# Recognition of RlpA by a nanobody

The target was the probable endolytic peptidoglycan transglycosylase RlpA from the Bacteroidota/Chlorobiota group.

Target sequence: MESYSYFPKSFTGKASYYGDQFESRRTANGEIFQQRKLTAAHRDLPFGTMLKVRNLKNQKEVIVRVNDRGPFVAGRVLDLSRSAAEQIGMLRDGVADVEIEILGQE

Starting nanobody, numbered sequentially along its chain: QVQLQESGGGLVQAGGSLRLSCAGSGRLSNFEVVAWFRQAPGKEREFVSSIDMSDGSPVYRDSVKGRFTIARDNAANAVYLQMNSLKPEDTAVYYCAAGSSGKSLDYWGQGTQVTVSS

Predicted complex (target, then binder):
Amino acid sequence: MESYSYFPKSFTGKASYYGDQFESRRTANGEIFQQRKLTAAHRDLPFGTMLKVRNLKNQKEVIVRVNDRGPFVAGRVLDLSRSAAEQIGMLRDGVADVEIEILGQE
Amino acid sequence: QVQLQESGGGLVQAGGSLRLSCAGSGRLSNFEVVAWFRQAPGKEREFVSSIDMSDGSPVYRDSVKGRFTIARDNAANAVYLQMNSLKPEDTAVYYCAAGSSGKSLDYWGQGTQVTVSS
């Protein structure tokens, strides 16, 4: 039968960040996207999931809330708001290898 | 402006199979990604599968792995979703979508109904 588990889950993959054309568009959970807020897109995680995202190149971290869906290509696991991407020092690179830890729901 | 059109939906008994097709008015291989989504009444539209149009690499929602297969046929200008071992919970309108980046799916089809009866 259906069961559930409560254990920390982490995974790795590539993260990118939103282009400015998405500013003020509605996200998949119905919010208005703002580059200044610490949010992320994930294909399947429930909206409101809190993630700790660590850039593996420089070890900088940010905590983001899932409010959108995507990205939809193999190997890419997360899209960050520009503010979140800036906080982990990935703006220049455009794409970063990250470790993502699920912290819970907001 | 590419228009996408799904086909292959219908009514099928649990355990059965259907093959969905996504055709485009322009070349699908010009997109970075083609994906399938589904939406049941009263539920959030959810990701089902995607295919990287450059190398054919697929991604699947966990609940469909091993049952669904996404494939492309660039010569036929089509992307297919083979759905096997169908369950009533697979009942939904299925949408094909495409985007020029792995983030943005700017083109959407009208959807095709899949109904799986017990």

All structures and binding outcomes described here were computed, and none was measured.

## CDR2 and CDR3 at the target surface

When V59I and G102L were introduced into the starting nanobody, predicted binding weakened. In CDR2, V59 had rested against target R43 and A74, while G102 in CDR3 had formed a backbone-to-backbone hydrogen bond with target F72. Both replacements added bulk at existing contacts and may have crowded them, but the variant could not be placed reliably on the target. The starting sequence remained the current lead.

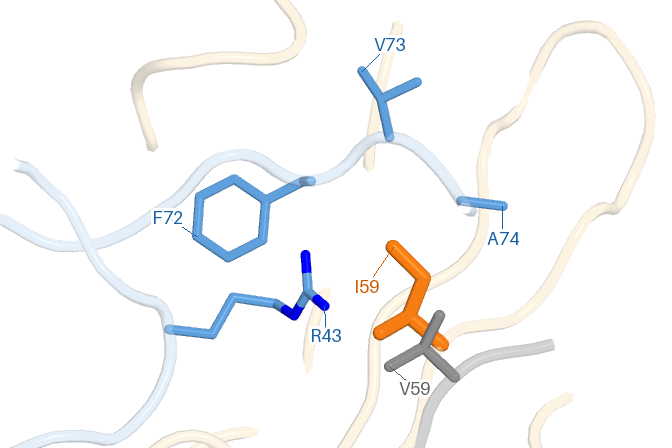
V59I beside target R43, F72, V73 and A74, with the old side chain in gray, the new one in orange and target residues in blue. Each close-up shows one of several predicted models, with close polar atoms joined by dashes; the discussion ignores those that don't recur across predictions.

S57T with P58L gave a worse predicted binder and was set aside. Both original CDR2 residues had only grazed target A74, so their contacts did little to explain the loss, and the variant's binding geometry was uncertain. Because proline restricts the backbone, its removal may have loosened the segment leading into binder V59.

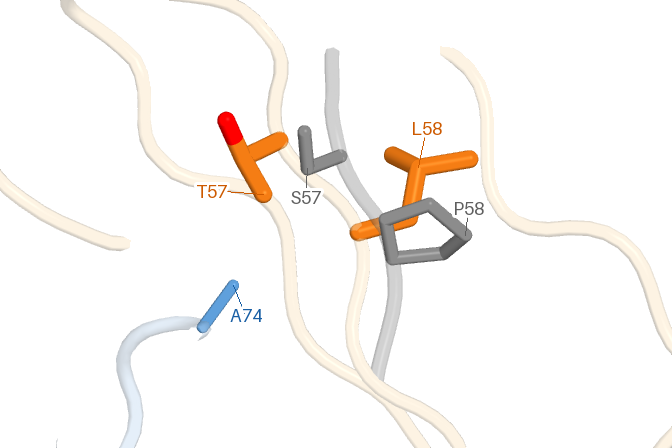
S57T and P58L near target A74.

For the variant combining D52E, S101T and K103S, modelled binding was stronger than that of the current lead. In CDR3, K103 had lain against target Y18, F22 and D79, whereas the much shorter serine made a hydrogen bond to D79. Binder positions 52 and 101 had lacked steady contacts; now the longer E52 reached from CDR2 to target V73, and T101 brushed target Q21 and F22. A compact hydroxyl may have suited the site better than a long, flexible lysine, although its contribution was not isolated. All three replacements were carried forward.

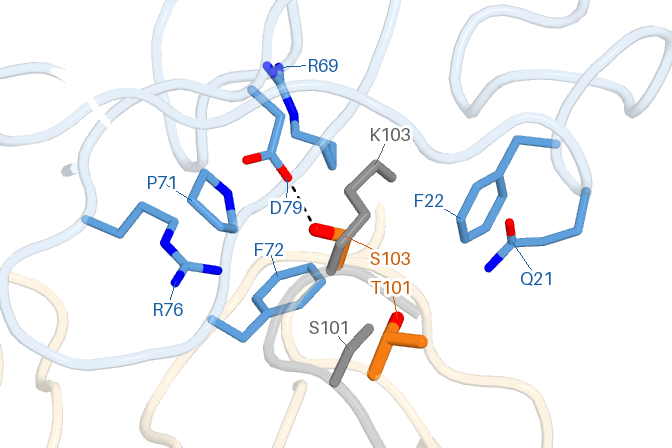
K103S and S101T among target residues including Q21, F22, F72, R76 and D79.

The affinity of the variant carrying V33F and L105M was estimated to be far lower than that of the current lead. V33 in CDR1 and L105 in CDR3 had both pressed against the ring of target F72, and no dependable complex emerged once they were replaced. The new side chains were still hydrophobic, which suggested a problem of shape, perhaps too little room for another aromatic ring. Neither was retained.

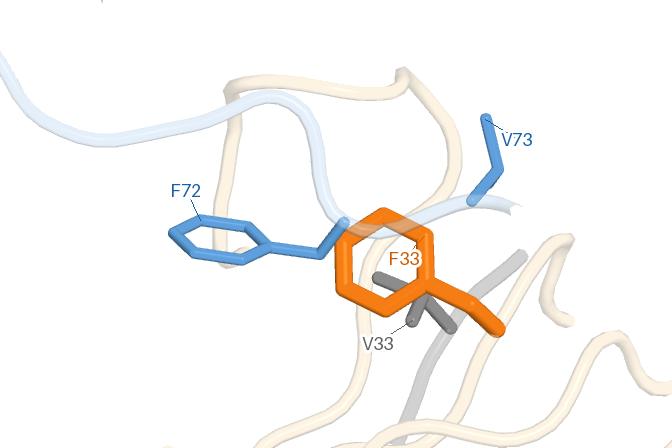
V33F beside target F72 and V73.

Together, V59F and D106Q made the nanobody bind far worse in the prediction, and the pair was discarded. In the current lead, V59 touched target R43, V73 and A74, and D106 in CDR3 lay just within reach of target R25. Phenylalanine may have overfilled the space held by valine, while glutamine removed a negative charge near an arginine. Without a trustworthy arrangement of the complex, both explanations remained conjecture.

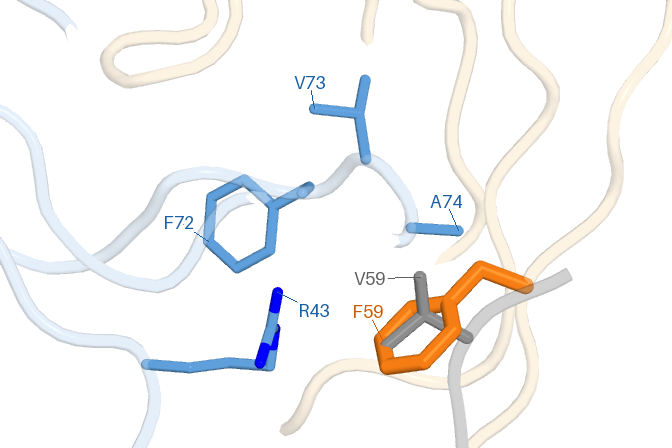
V59F with target R43, F72, V73 and A74.

## Binder position 104 and the surface around target F22

Once the binder took on D55S and S104I, its engagement with the target was expected to be enhanced. Position 55 in CDR2 made no steady contact as either aspartate or serine. Position 104 in CDR3 met target F22 both before and after, but isoleucine offered the ring a larger, nonpolar surface. That was a plausible source of the gain, though an indirect effect of removing the D55 charge could not be excluded. This variant became the current lead.

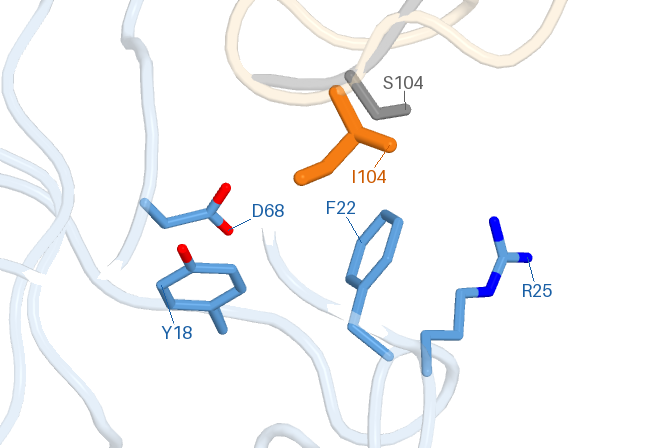
S104I facing target Y18, F22, R25 and D68.

Introducing E32Y and I104M into the current lead improved predicted binding. Where I104 had met only target F22, methionine also reached target Y18, R25 and F33, probably because its unbranched, flexible chain could follow the aromatic surfaces and the arginine's aliphatic stem. In CDR1, tyrosine turned the glancing contact of E32 with target V73 into fuller packing. The gain came despite the loss of a hydrogen bond between binder S103 and target R76, and both replacements were kept.

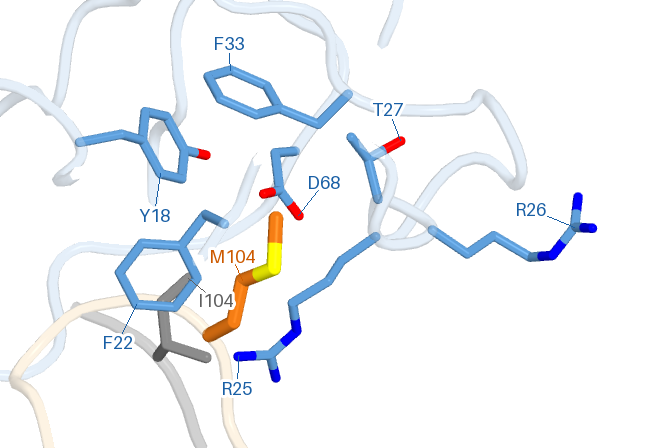
I104M among target residues including Y18, F22, R25, T27 and F33.

S103T with M104T produced a far worse binder in the model and was not adopted. T103 preserved the hydrogen bond to target D79, although its packing shifted from target F22 to Y18. T104 held on to target F22 but gave up methionine's contacts with target Y18, R25 and F33. The short, partly polar threonine at position 104 therefore seemed the likelier cause.

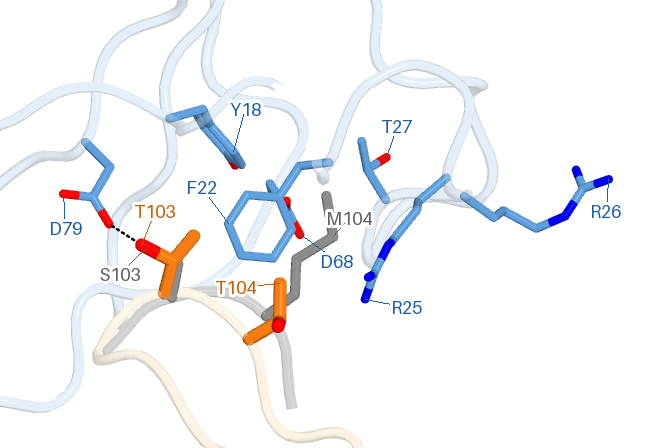
S103T and M104T near target residues including Y18, F22, R25 and D79.

The next variant carried Y32V, S57A and M104P, and its computed binding was much weaker than that of the current lead. V32 no longer held the tyrosine's contact with target V73, and A57 lost a marginal one with target A74. P104 still touched target Y18 and F22 but fell short of R25 and F33, and proline may also have constrained CDR3 unfavorably. Every replacement thus withdrew some contact, and none was carried forward.

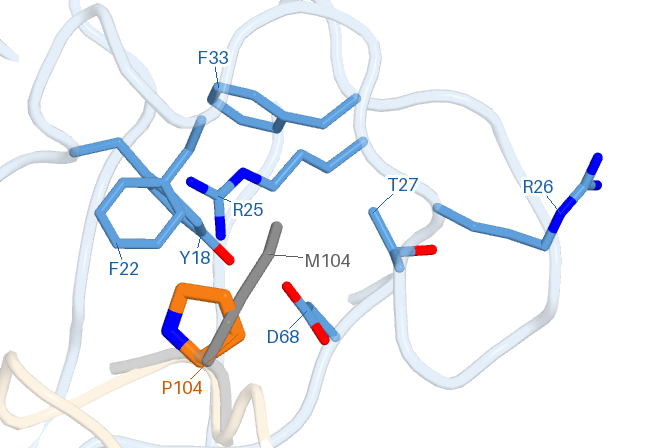
M104P opposite target residues including Y18, F22, R25 and F33.

## Around the target loop bearing F72 and V73

With S50N, T101N and L105F, estimated affinity fell far below that of the current lead, which stayed in place. S50 in CDR2 had both touched target F72 and hydrogen-bonded to its backbone. In CDR3, L105 had also lain against F72, and T101 against target F22. No reliable binding mode was found for the variant. Enlarging two side chains around the same target residue may have left it too little room.

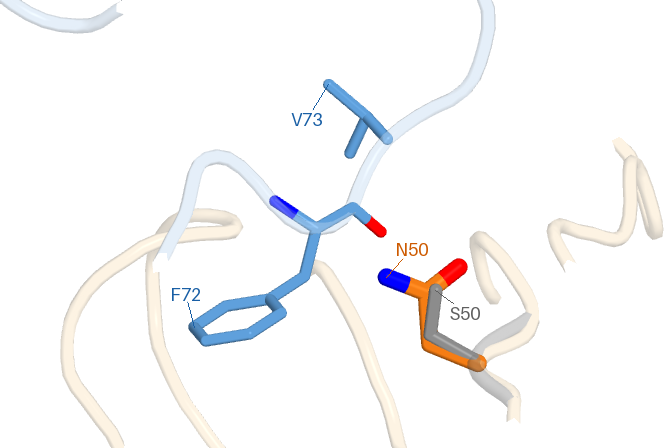
S50N near target F72 and V73, with the variant laid onto the earlier design's pose.

V33I and S100Y were predicted to make the nanobody bind better. Isoleucine, only one carbon larger than valine, kept the contact with target F72 and extended it to V73, a good chemical match for this hydrophobic pair. Position 100 in CDR3 had no steady contact before or after, so any contribution from tyrosine was presumably indirect. Some packing was lost elsewhere, between binder S50, V59 and M104 and target F72, V73 and Y18, respectively, and the contacts therefore explained the gain only in part. The variant became the current lead.

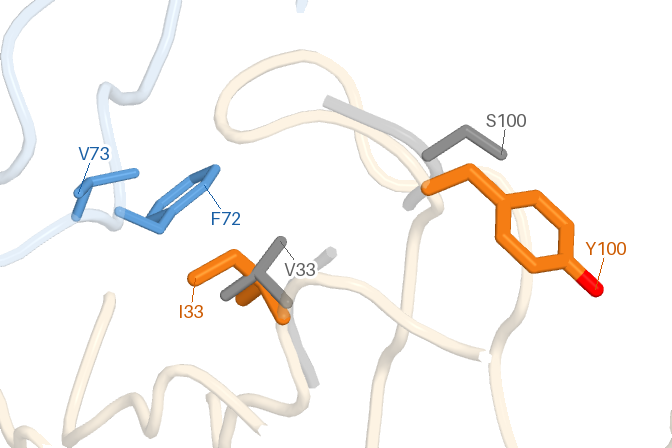
V33I and S100Y shown with target F72 and V73.

When the binder acquired G102L and S103K, its modelled engagement was severely impaired. G102 had supplied the backbone hydrogen bond to target F72, while S103 had touched target F22 and bonded to D79. The variant had no well-defined position on the target and was dropped. Lysine had been accommodated at position 103 in the starting design, whereas both variants containing G102L lacked a clear binding mode, hinting that leucine obstructed the close approach of the backbones.

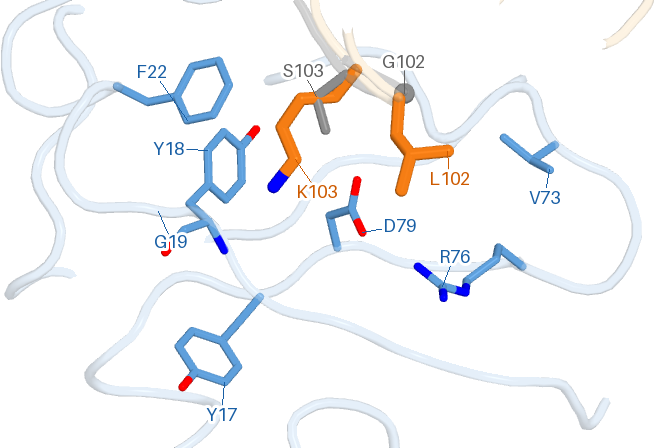
S103K and G102L among target residues including Y18, F22, V73, R76 and D79.

Placing I33R and S103A in the current lead greatly weakened predicted binding, and neither was kept. Arginine put a long, charged side chain where isoleucine had met the nonpolar target F72 and V73. Alanine removed the hydroxyl that had bonded to target D79. Either change could have been costly, but the modelled complex was too uncertain to reveal the new contacts.

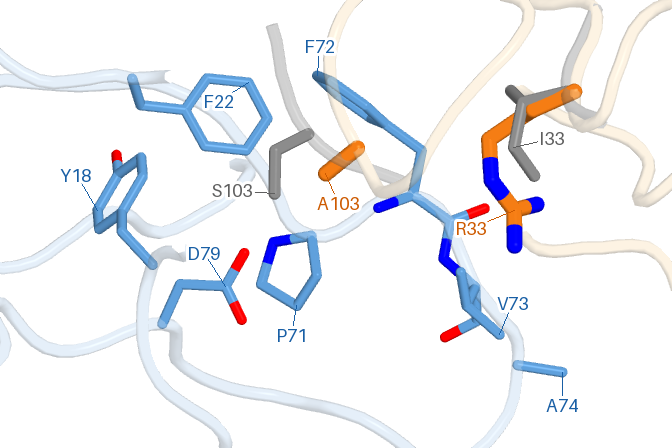
S103A and I33R near target residues including F22, F72, V73 and D79, with the variant laid onto the earlier design's pose.

## CDR3 beside target R25 and D79

I33V with M104A yielded a much poorer predicted binder, leaving the current lead unchanged. M104 had spanned target F22, R25, T27 and F33, of which alanine retained only F22. Binder V33 lost touch with target V73, as did binder T101 with target F22. Binder S50 and V59 regained their packing against target F72 and V73, and binder S103 its hydrogen bond to target R76, without making up the difference. Since valine had served at position 33 in earlier leads, shortening the methionine probably mattered more.

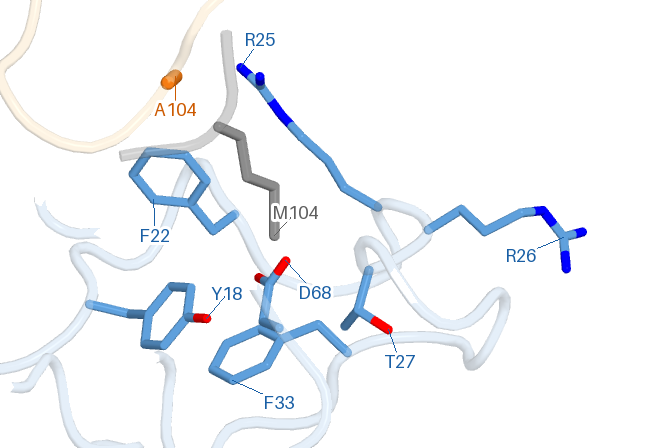
M104A facing target residues including F22, R25, T27 and F33.

In the variant bearing S50A, G102A and D106E, computed binding was far weaker than in the current lead. A50 touched target F72 but could not make serine's hydrogen bond to its backbone. E106 kept the negative charge yet lost the salt bridge that D106 had formed with target R25, suggesting that length mattered too. A102 preserved the backbone bond to target F72 and even met V73, while binder V59 and M104 lost contact with target A74 and F33, respectively. The added nonpolar contacts apparently could not offset these losses, and the variant was set aside.

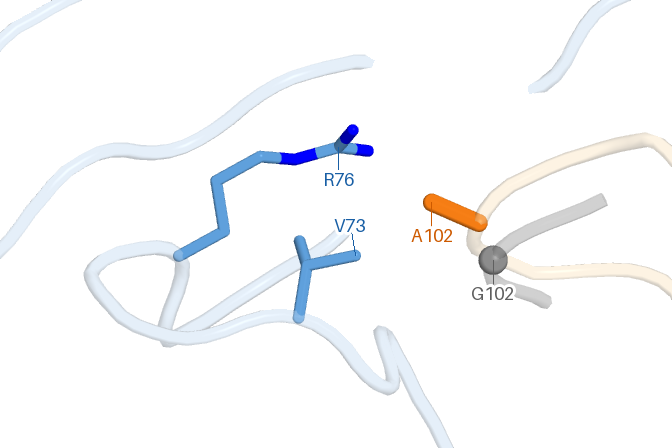
G102A beside target V73 and R76.

The variant with S50R, V59L and S103A had an estimated affinity far below that of the current lead and was also dropped. It replaced the serines that had bonded to the backbone of target F72 and to target D79, and enlarged the valine lying against target R43 and A74. No credible placement was obtained. Crowding by arginine and the missing hydroxyl groups were reasonable explanations, though they could not be separated.

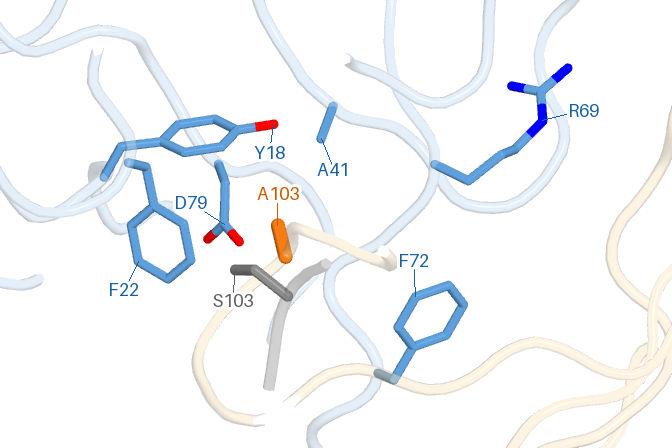
S103A among target residues including Y18, F22, R69, F72 and D79.

I33L and S103A made the nanobody bind far worse according to the model, and they were not retained. Leucine matched isoleucine in size but branched differently, which may have spoiled the fit to target F72 and V73; the new contacts could not be established. Every variant containing S103A fared very poorly, consistent with a role for the hydrogen bond to target D79, although that replacement was never tested alone.

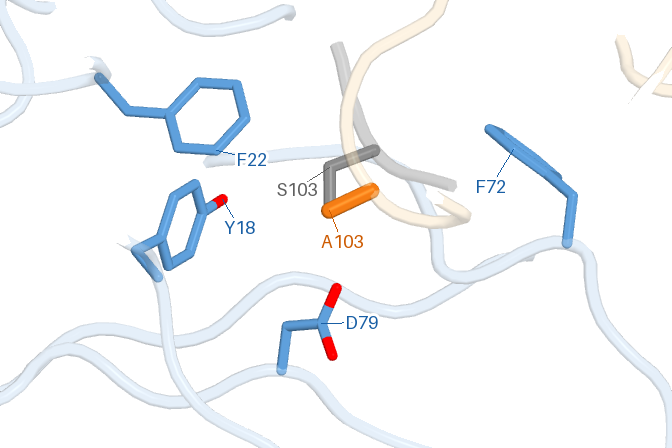
S103A with target Y18, F22, F72 and D79.

## The interface as a whole

The best design overall carried E32Y, V33I, D52E, D55S, S100Y, S101T, K103S and S104M. It was predicted to bind far better than the starting nanobody, and its interface was modelled with confidence.

Final sequence: QVQLQESGGGLVQAGGSLRLSCAGSGRLSNFYIVAWFRQAPGKEREFVSSIEMSSGSPVYRDSVKGRFTIARDNAANAVYLQMNSLKPEDTAVYYCAAGYTGSMLDYWGQGTQVTVSS

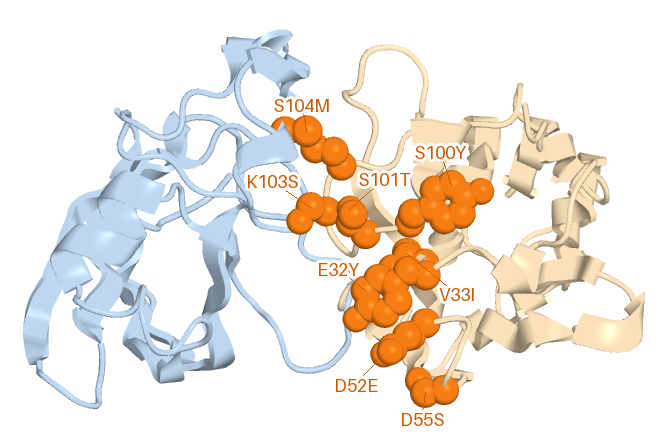
The final complex, with the target in pale blue, the binder in pale orange and side chains that differ from the start as orange spheres.

The predictions favored a binder that gathered hydrophobic side chains around target F72 and V73. Binder I33, L105 and the framework residues F37 and F47 met F72, while binder Y32 and I33 covered V73. Small residues, serine at binder position 50 and glycine at 102, provided hydrogen bonds to the backbone of that loop. Alongside, binder V59 fitted against target R43 and A74, and binder R61 formed a salt bridge with target D44.

In CDR3, the predictions preferred T101 against target F22, a small hydroxyl at position 103 for target D79, and aspartate at 106 for target R25. Position 104 did best with a long, flexible, nonpolar methionine reaching across target F22, R25, T27 and F33.

Because replacements always came in groups, the evidence on any one position was indirect. With that caveat, the predictions argued against extra bulk at binder positions 50, 59, 102 and 105, against phenylalanine, arginine or leucine at 33, against removing the hydroxyl at 50 or 103, and against shortening the side chain at 104.